A tyrosine followed by two glycines lies on a strand of the target, a DUF6843 domain-containing protein from Bacillales. Together with a neighboring helix, this strand forms the site for a nanobody binder. None of these nanobodies has been made or assayed, and every structure and binding effect is a prediction.

The target sequence is MLIVNSGSPDFRAINYYLPKEFEGCAVILYNQKDASPLTISNDKEIDIIFDENGFFKTSSPKDFGWQSEDDSGYHKANYFSGGTPLAKKDIHSHNSGSYGGDNAEDIQHESISVKTKDACQADLVINIIENNLK

The starting nanobody is QVQLQESGGGLVQAGGSLRLSCAASGSLSGVNATGWYRQAPGKEREFVATISRRGRTLYADSVKGRFTISRDNAKNTVYLQMNSLKPEDTAVYYCAVYILNPDNPNTSTIYWGQGTQVTVSS

Co-folded model of the target and the binder:
């Protein structure tokens, strides 16, 4: 009997590279037309490299590399600070959602609270997105 | 001190709708945003939706497309329109007001309402 995979992503891990000693809320924006796309390395990994403010944007959708709508999007997530792996306890949260408002198209985003609990409170995430889209 | 009054909770069948209201009064200085969290029995309180003073919204993935947050500035009231309700939406819903800390405006403090029960039956 042949075992056929019904759908798995084109990648096995996403690597989140934070600046050295970063603490606070790191934010990712998806579907940004003026940004570069994500790529999948030969090792089947996606690299997300945050700037010094903990901000990253990409033209790719959040489900980049997913095989189907049935794909849960679950993958290994590795977090680094200045090239050094972060302990799992240092990631207080990693959430996703939609940012929007008057006449604005919804923007899918992720937020990662690093070393500080509650750094990604929703009002602060809104402020971070606004400040970095200008 | 800010004071919050939630209303609009209740029992509804799956597929139905409810509209929650959160009226804010008292000291509103420094309010940055108002939103909703929910807590189901045995689970952690989770984010649902927030609307900022400038009208920007943030939604959790689990409610996007089904729930709509809006603000009536004249009444200092924020609404959560909940459509296509599922049994998984059953929870106590808490209004949350975010007030920027005057000494450190890169942080804010959340003030909570008393909560209103939403129960979605199958």
């Amino acid at each position: 009997m042949l075992i056929v995979n019904s759908g798995s992503p084109d990648f096995r891990a996403i690597n989140y590279y934070l600046p050295k000693e970063f603490e606070g809320c790191a934010v990712i924006l998806y579907n940004q037309k003026d940004a570069s796309p994500l790529t999948i390395s030969n090792d089947k990994e996606i690299d997300i490299i945050f700037d010094e403010n903990g901000f990253f944007k990409t033209s790719s959708p959040k489900d980049f590399g997913w095989q189907s709508e049935d794909d849960s999007g679950y993958h290994k997530a590795n977090y680094f600070s200045g090239g050094t792996p972060l302990a799992k306890k240092d990631i207080h949260s990693h959430n996703s959602g939609s940012y929007g408002g008057d006449n604005a198209e919804d923007i899918q985003h992720e937020s990662i609270s690093v070393k500080t609990k509650d750094a990604c409170q929703a009002d602060l995430v809104i402020n971070i997105i606004e400040n970095n889209l200008k | 001190q800010v004071q919050l009054q939630e209303s609009g909770g209740g029992l509804v069948q799956a597929g139905g709708s409810l509209r929650l209201s959160c009226a804010a009064s008292g000291s509103l200085s420094g309010v940055n945003a108002t939103g909703w969290y929910r807590q189901a029995p045995g689970k952690e309180r989770e984010f649902v939706a927030t609307i900022s003073r400038r009208g920007r919204t943030l939604y959790a993935d689990s409610v996007k497309g089904r729930f709509t947050i809006s603000r009536d500035n004249a009444k200092n009231t924020v609404y959560l329109q909940m459509n296509s309700l599922k049994p998984e939406d059953t929870a106590v819903y808490y209004c949350a007001v975010y007030i920027l800390n005057p000494d450190n405006p890169n942080t804010s403090t959340i003030y909570w309402g008393q909560g209103t029960q939403v129960t979605v039956s199958s």

Numbering runs sequentially along each chain, with no antibody scheme. That tyrosine is the target's Tyr99, and the helix presents Ala122, Asp123, Ile126 and Glu130. The nanobody's CDR2 pairs with the strand and reaches across to the helix, while CDR1 and CDR3 meet the helix around Asp123. Substitutions are always in the binder. Each mutant is built on and compared with the reference, the best design so far, beginning with the starting nanobody.

What does Arg54Ser/Arg56Ile/Leu100Arg do to the complex? It is predicted to be severely damaging, leaving no reliable binding pose. In the reference, both CDR2 arginines form salt bridges with the target's Glu130, and Arg56 also hydrogen-bonds to Tyr99 and rests against it and Ile126. Serine and isoleucine cannot supply that charge. The new CDR3 arginine, replacing a leucine that only grazes the helix, may also contribute to the loss.

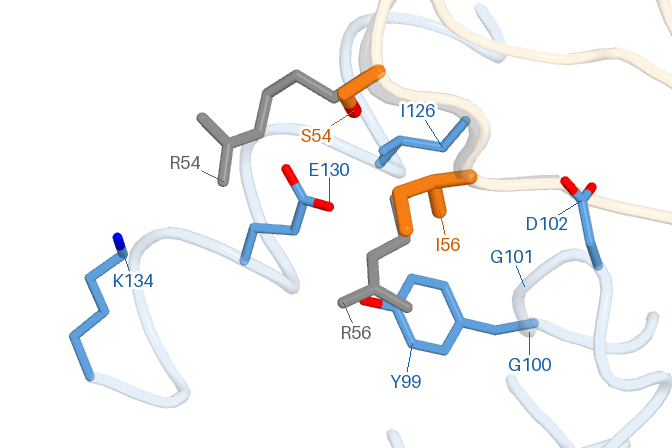
Arg54Ser and Arg56Ile near the target's Tyr99 and Glu130, with old side chains gray, new ones orange and target residues blue. Throughout, dashed lines are the polar contacts of just the one model drawn; some don't hold up in repeat predictions, and the text doesn't count them.

How does Arg56Asn/Ser108Asp fare? The result is a large predicted loss, with no dependable pose. Asparagine gives up the salt bridge to the target's Glu130. In CDR3, Ser108 hydrogen-bonds to the target's Gln121 and Asp123, so an aspartate there would plausibly repel Asp123. This mutant cannot tell us which substitution matters more.

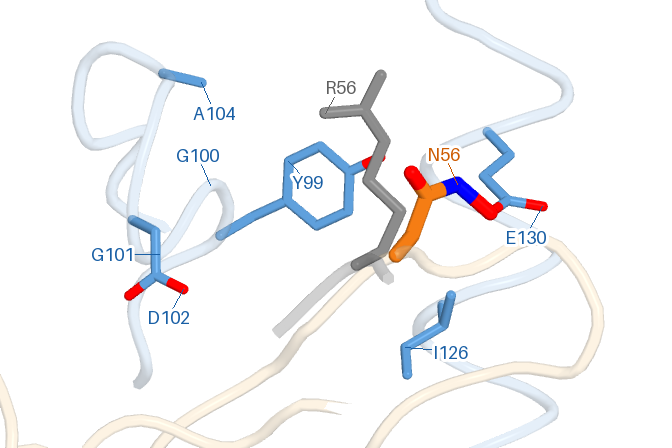
Arg56Asn beside the target's Tyr99, Ile126 and Glu130.

And Arg56Pro/Leu58Gln? This pair is predicted to destabilize the complex greatly, and its placement is uncertain. Binder Leu58 fills a largely nonpolar patch formed by the target's Tyr99, His109, Ala122, Val125 and Ile126, where a glutamine amide would probably lack partners. Proline removes the arginine's polar contacts and may distort CDR2 just before it pairs with the strand.

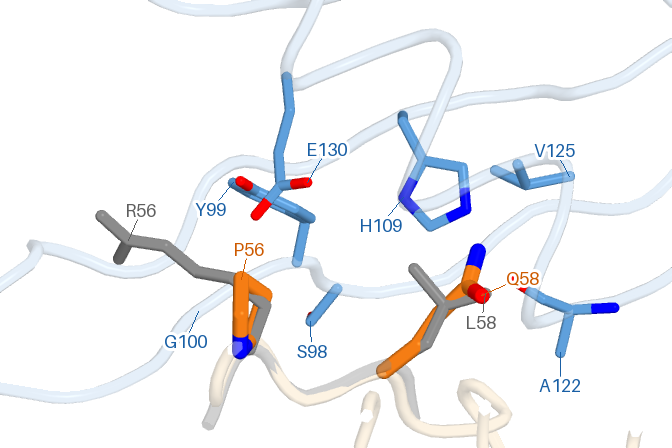
Arg56Pro and Leu58Gln overlaid on the reference pose, with the target's Tyr99, Ala122, Val125 and Glu130.

What comes of Ser52Gly/Gly55Leu, which moves a glycine within CDR2? The predicted effect is strongly negative, and no convincing pose emerges. Binder Ser52 rests on the target's Ile126, a contact that glycine has no side chain to make. Gly55 only brushes the target's Gly100 to Asp102, but the loop may need its small size or backbone freedom.

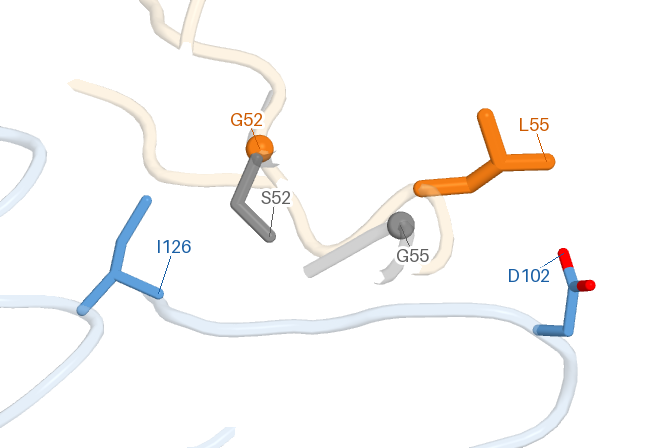
Ser52Gly and Gly55Leu near the target's Asp102 and Ile126.

How do the two rings of Arg56His/Ser108Phe affect binding? They are predicted to be highly damaging, and the nanobody cannot be placed with confidence. Histidine is shorter than arginine and mostly neutral, so it is unlikely to reproduce the bridge to the target's Glu130. Phenylalanine puts bulk where the serine hydroxyl bonds to the target's Gln121 and Asp123.

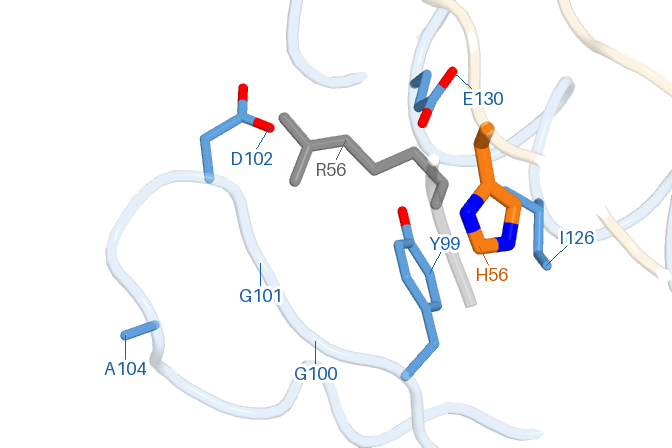
Arg56His among the target's Tyr99, Ile126 and Glu130.

What about Asn32Leu/Arg56Asn/Thr57Tyr? This mutant is predicted to be advantageous and becomes the reference. Binder Asn56 hydrogen-bonds to the target's Tyr99 and Glu130 and still lies against Tyr99. Tyr57 keeps the backbone hydrogen bond to the target's Gly100, spreads over Tyr99, Gly100 and Gly101, and adds a hydrogen bond to Asp106. Glycines leave a flat surface that suits a ring, which may outweigh the losses in CDR1, where Leu32 and Ala33 largely let go of the target's Asp123. Arg56Asn has now appeared in both a loss and a gain, so its companions evidently matter.

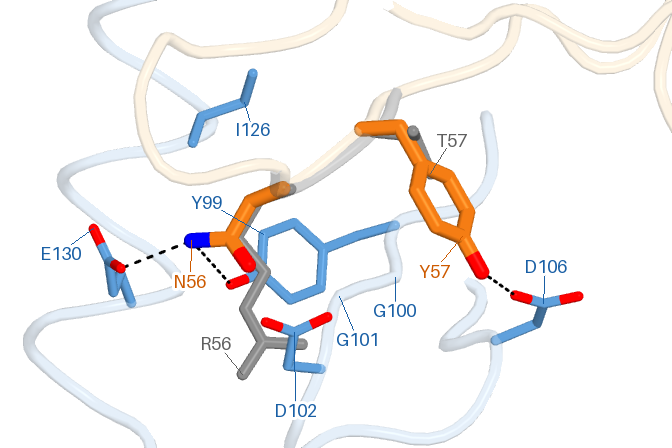
Arg56Asn and Thr57Tyr along the target's Tyr99 to Asp102, with Asp106 and Glu130.

Where does Asn56Asp/Tyr57His/Tyr98Val take this reference? It brings a steep predicted loss, without a trustworthy pose. Aspartate cannot donate hydrogen bonds as asparagine does, and it would put negative charge beside the target's Glu130. Histidine offers a smaller ring to the glycines, and valine may not reach the target's Asp123, against which the binder's CDR3 Tyr98 lies.

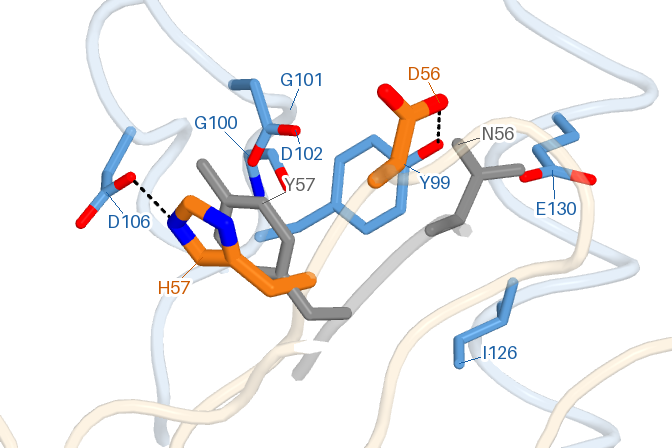
Asn56Asp and Tyr57His near the target's Tyr99, Gly100, Asp106 and Glu130.

What happens with Tyr57Thr/Ile99Tyr/Leu100Pro? The substitutions are predicted to destabilize the complex sharply, and the pose is unresolved. Restoring threonine removes the ring from the target's glycines, although the starting design docks with threonine there. Binder Ile99 and Leu100 make no consistent target contact, so any harm from replacing them might come through the shape of CDR3.

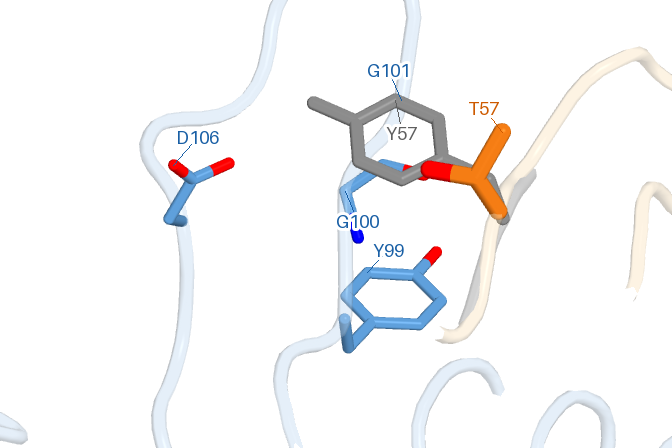
Tyr57Thr beside the target's Tyr99, Gly100, Gly101 and Asp106.

How does Asn56Arg/Ser108His compare? The predicted effect is strongly negative. Yet binder Arg56 hydrogen-bonds to the target's Tyr99 and forms salt bridges with Asp102 and Glu130, while His108 bonds to Asp123 and leans on Leu124. The hydrogen bond from position 108 to the target's Gln121 disappears, as does Ser52's contact with Ile126. These changes do not readily explain so large a drop, and they show that an added salt bridge is no guarantee of a predicted gain.

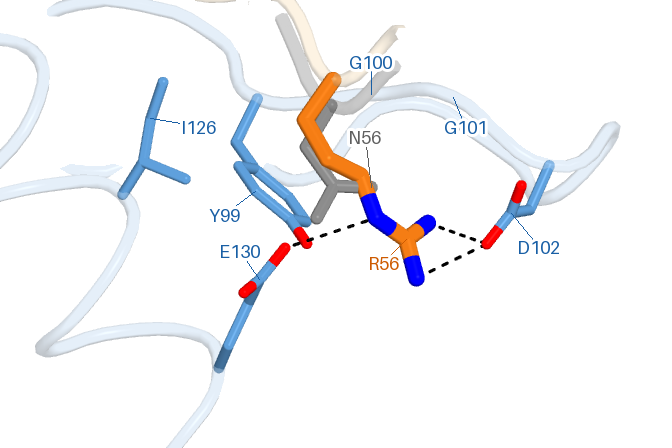
Asn56Arg with the target's Tyr99, Asp102 and Glu130.

What follows from Arg54Ser/Asn56Ile? The pair is predicted to be very damaging, with no credible pose. It removes both Arg54's salt bridge to the target's Glu130 and Asn56's hydrogen bonds to Glu130 and Tyr99. The same serine and isoleucine appeared in the first mutant, and their recurrence without its CDR3 substitution suggests that they serve this acidic end of the site poorly.

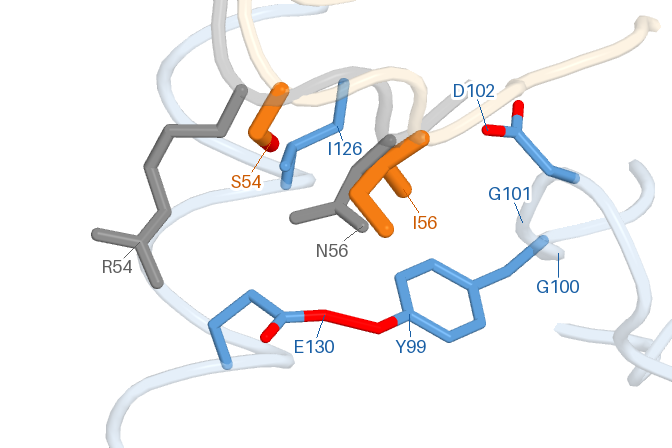
Arg54Ser and Asn56Ile near the target's Tyr99 and Glu130.

And what of Ser52Asn/Arg54His? Here there is a predicted gain, and both substitutions are carried forward. Binder Asn52 stays against the target's Ile126 and adds a hydrogen bond to Glu130. His54 trades the salt bridge for a hydrogen bond and close contact with that same glutamate. Surrounding Glu130 with donors may be the benefit, even though binder Tyr57 loses touch with the target's Tyr99 and binder Asp61 loses its salt bridge to the target's Lys62.

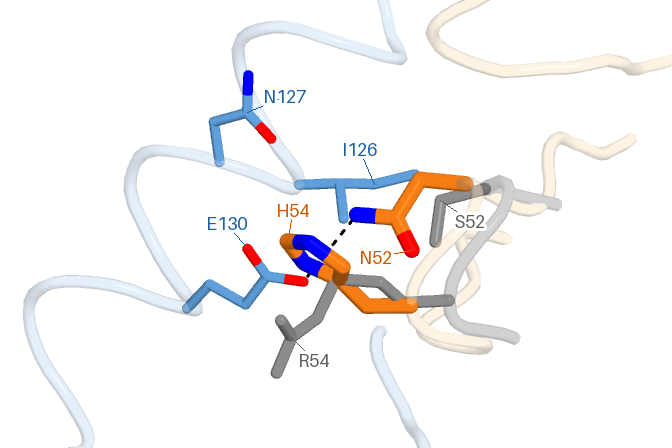
Ser52Asn and Arg54His beside the target's Ile126, Asn127 and Glu130.

What is the effect of Tyr57Asn/Tyr98Asp/Thr107Tyr? A major loss is predicted, and the binding mode is left in doubt. Asparagine cannot cover the target's Gly100 and Gly101 as a ring does. Aspartate at binder position 98 would face the target's Asp123, a likely repulsion. Binder Thr107 scarcely meets the target's Leu124, so the contacts say little about tyrosine there.

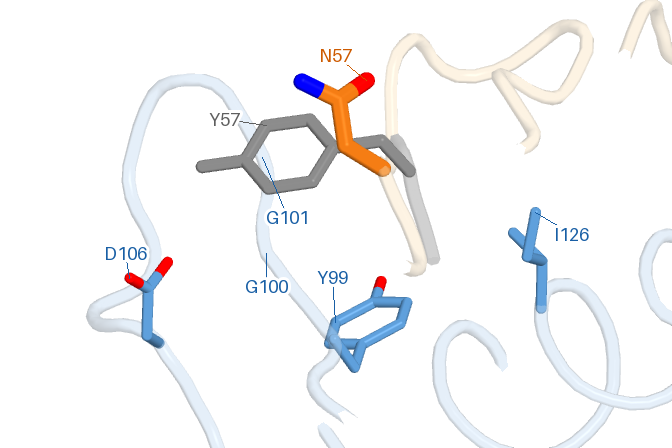
Tyr57Asn overlaid on the reference pose, near the target's Gly100, Gly101 and Asp106.

How does the complex respond to His54Arg/Leu58Val? The mutant is predicted to stabilize it and takes over as the reference. Binder Arg54 restores the salt bridge to the target's Glu130 and hydrogen-bonds to Asn127. Val58 no longer reaches the target's Val125 but keeps Tyr99, His109, Ala122 and Ile126, and its branched shape generally suits a strand. The bridge from binder Asp61 to the target's Lys62 also returns. Either substitution could be responsible.

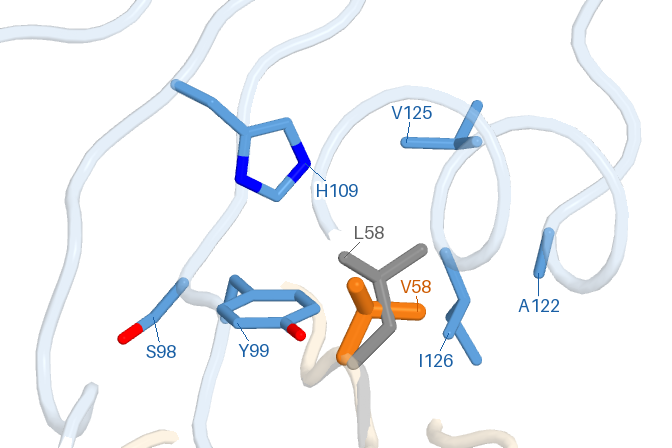
Leu58Val amid the target's Tyr99, His109, Ala122, Val125 and Ile126.

What does Tyr57Phe/Val58Lys/Ser108Arg bring? Its predicted effect is heavily negative, and no pose can be trusted. Lysine would bury a charge in the nonpolar patch that valine occupies, and arginine may be too large for the serine's place by the target's Gln121 and Asp123. Phenylalanine keeps the ring, but in this company the value of the tyrosine hydroxyl cannot be judged.

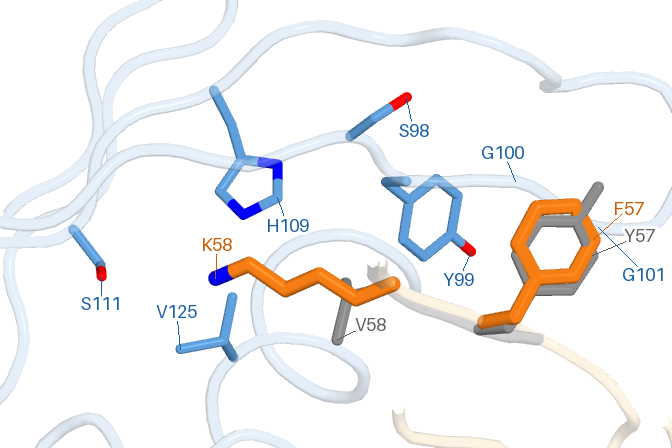
Tyr57Phe and Val58Lys overlaid on the reference pose, with the target's Tyr99, Gly100, His109 and Val125.

How does Asn56Tyr/Tyr57Met turn out? It is predicted to destabilize the complex substantially, and the nanobody shifts. Binder Tyr56 only skims the target's Asp102 and Glu130, and Met57 holds no lasting contact, so the backbone bond to Gly100 is gone. Binder Phe47 and Thr50 leave the target's Ala122, and Arg54 releases Asn127. New contacts, from binder Leu32 to the target's Leu124 and Asn127 and from binder Tyr98 to Gln121, apparently do not compensate.

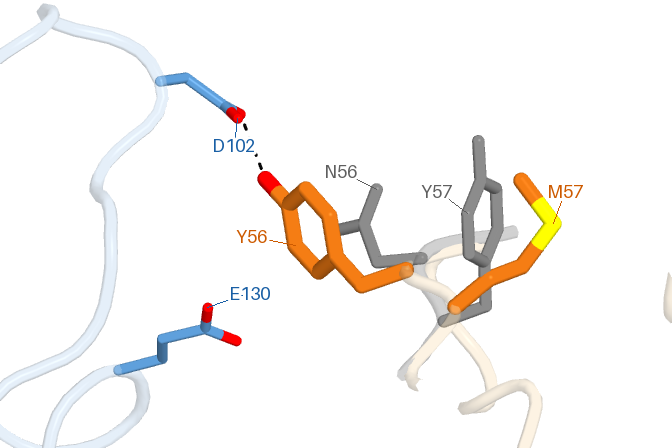
Asn56Tyr and Tyr57Met near the target's Asp102 and Glu130, with the old binder overlaid on the new pose.

What happens with Asn56Lys/Val58Phe? The outcome is a large predicted loss, with no secure pose. Lysine could pair with the target's Glu130, but it may not reproduce asparagine's compact link between that residue and Tyr99. Phenylalanine may overfill the space between strand and helix that accommodates leucine or valine.

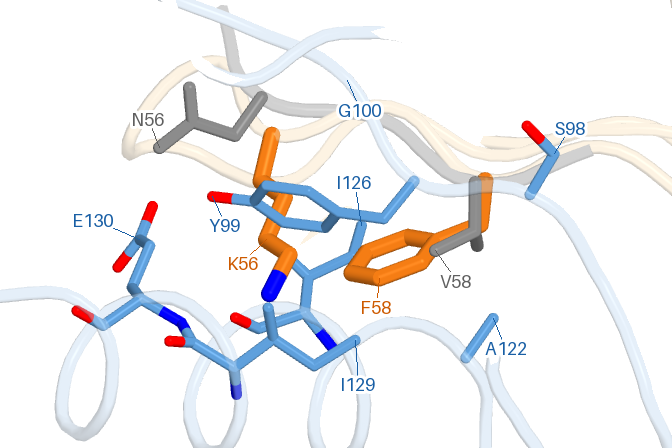
Asn56Lys and Val58Phe overlaid on the reference pose, with the target's Tyr99, Ala122, Ile126 and Glu130.

The best design overall is the reference produced by His54Arg/Leu58Val. It differs from the start by Asn32Leu/Ser52Asn/Arg56Asn/Thr57Tyr/Leu58Val, with position 54 back at arginine. It shows a large predicted gain over the start and has a confidently modelled interface.

Its sequence is QVQLQESGGGLVQAGGSLRLSCAASGSLSGVLATGWYRQAPGKEREFVATINRRGNYVYADSVKGRFTISRDNAKNTVYLQMNSLKPEDTAVYYCAVYILNPDNPNTSTIYWGQGTQVTVSS

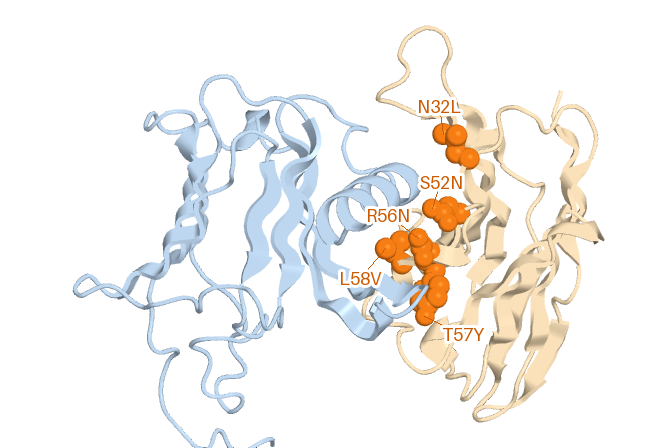
The whole final complex, with the target pale blue, the binder pale orange and side chains that differ from the start as orange spheres.

What, then, does this target want from a binder? No substitution is tested alone, so each preference is an inference. The predictions favor a CDR2 that pairs its backbone with the target's Ser98 and Gly100 through binder positions 59 and 57, with a tyrosine at 57 covering the glycines. They favor hydrogen-bond donors around the target's Glu130, namely Asn52, Arg54 and an Asn56 that also holds Tyr99. Binder position 58 does best with a modest aliphatic side chain, supported by Phe47 and Thr50 on the target's Ala122. At the edges, the favored design keeps binder Ser108, Tyr98 and Ile110 by the target's Gln121 and Asp123, and binder Asp61 and Lys64 by the target's Lys62 and Asp106, respectively.

The predictions disfavor mutants that put acidic side chains opposite the target's Asp123 or Glu130, or that strip away Glu130's partners. They also argue against polar, charged or aromatic residues at binder position 58, bulk at 108, and replacements at 56 and 57 that loosen CDR2 from the strand.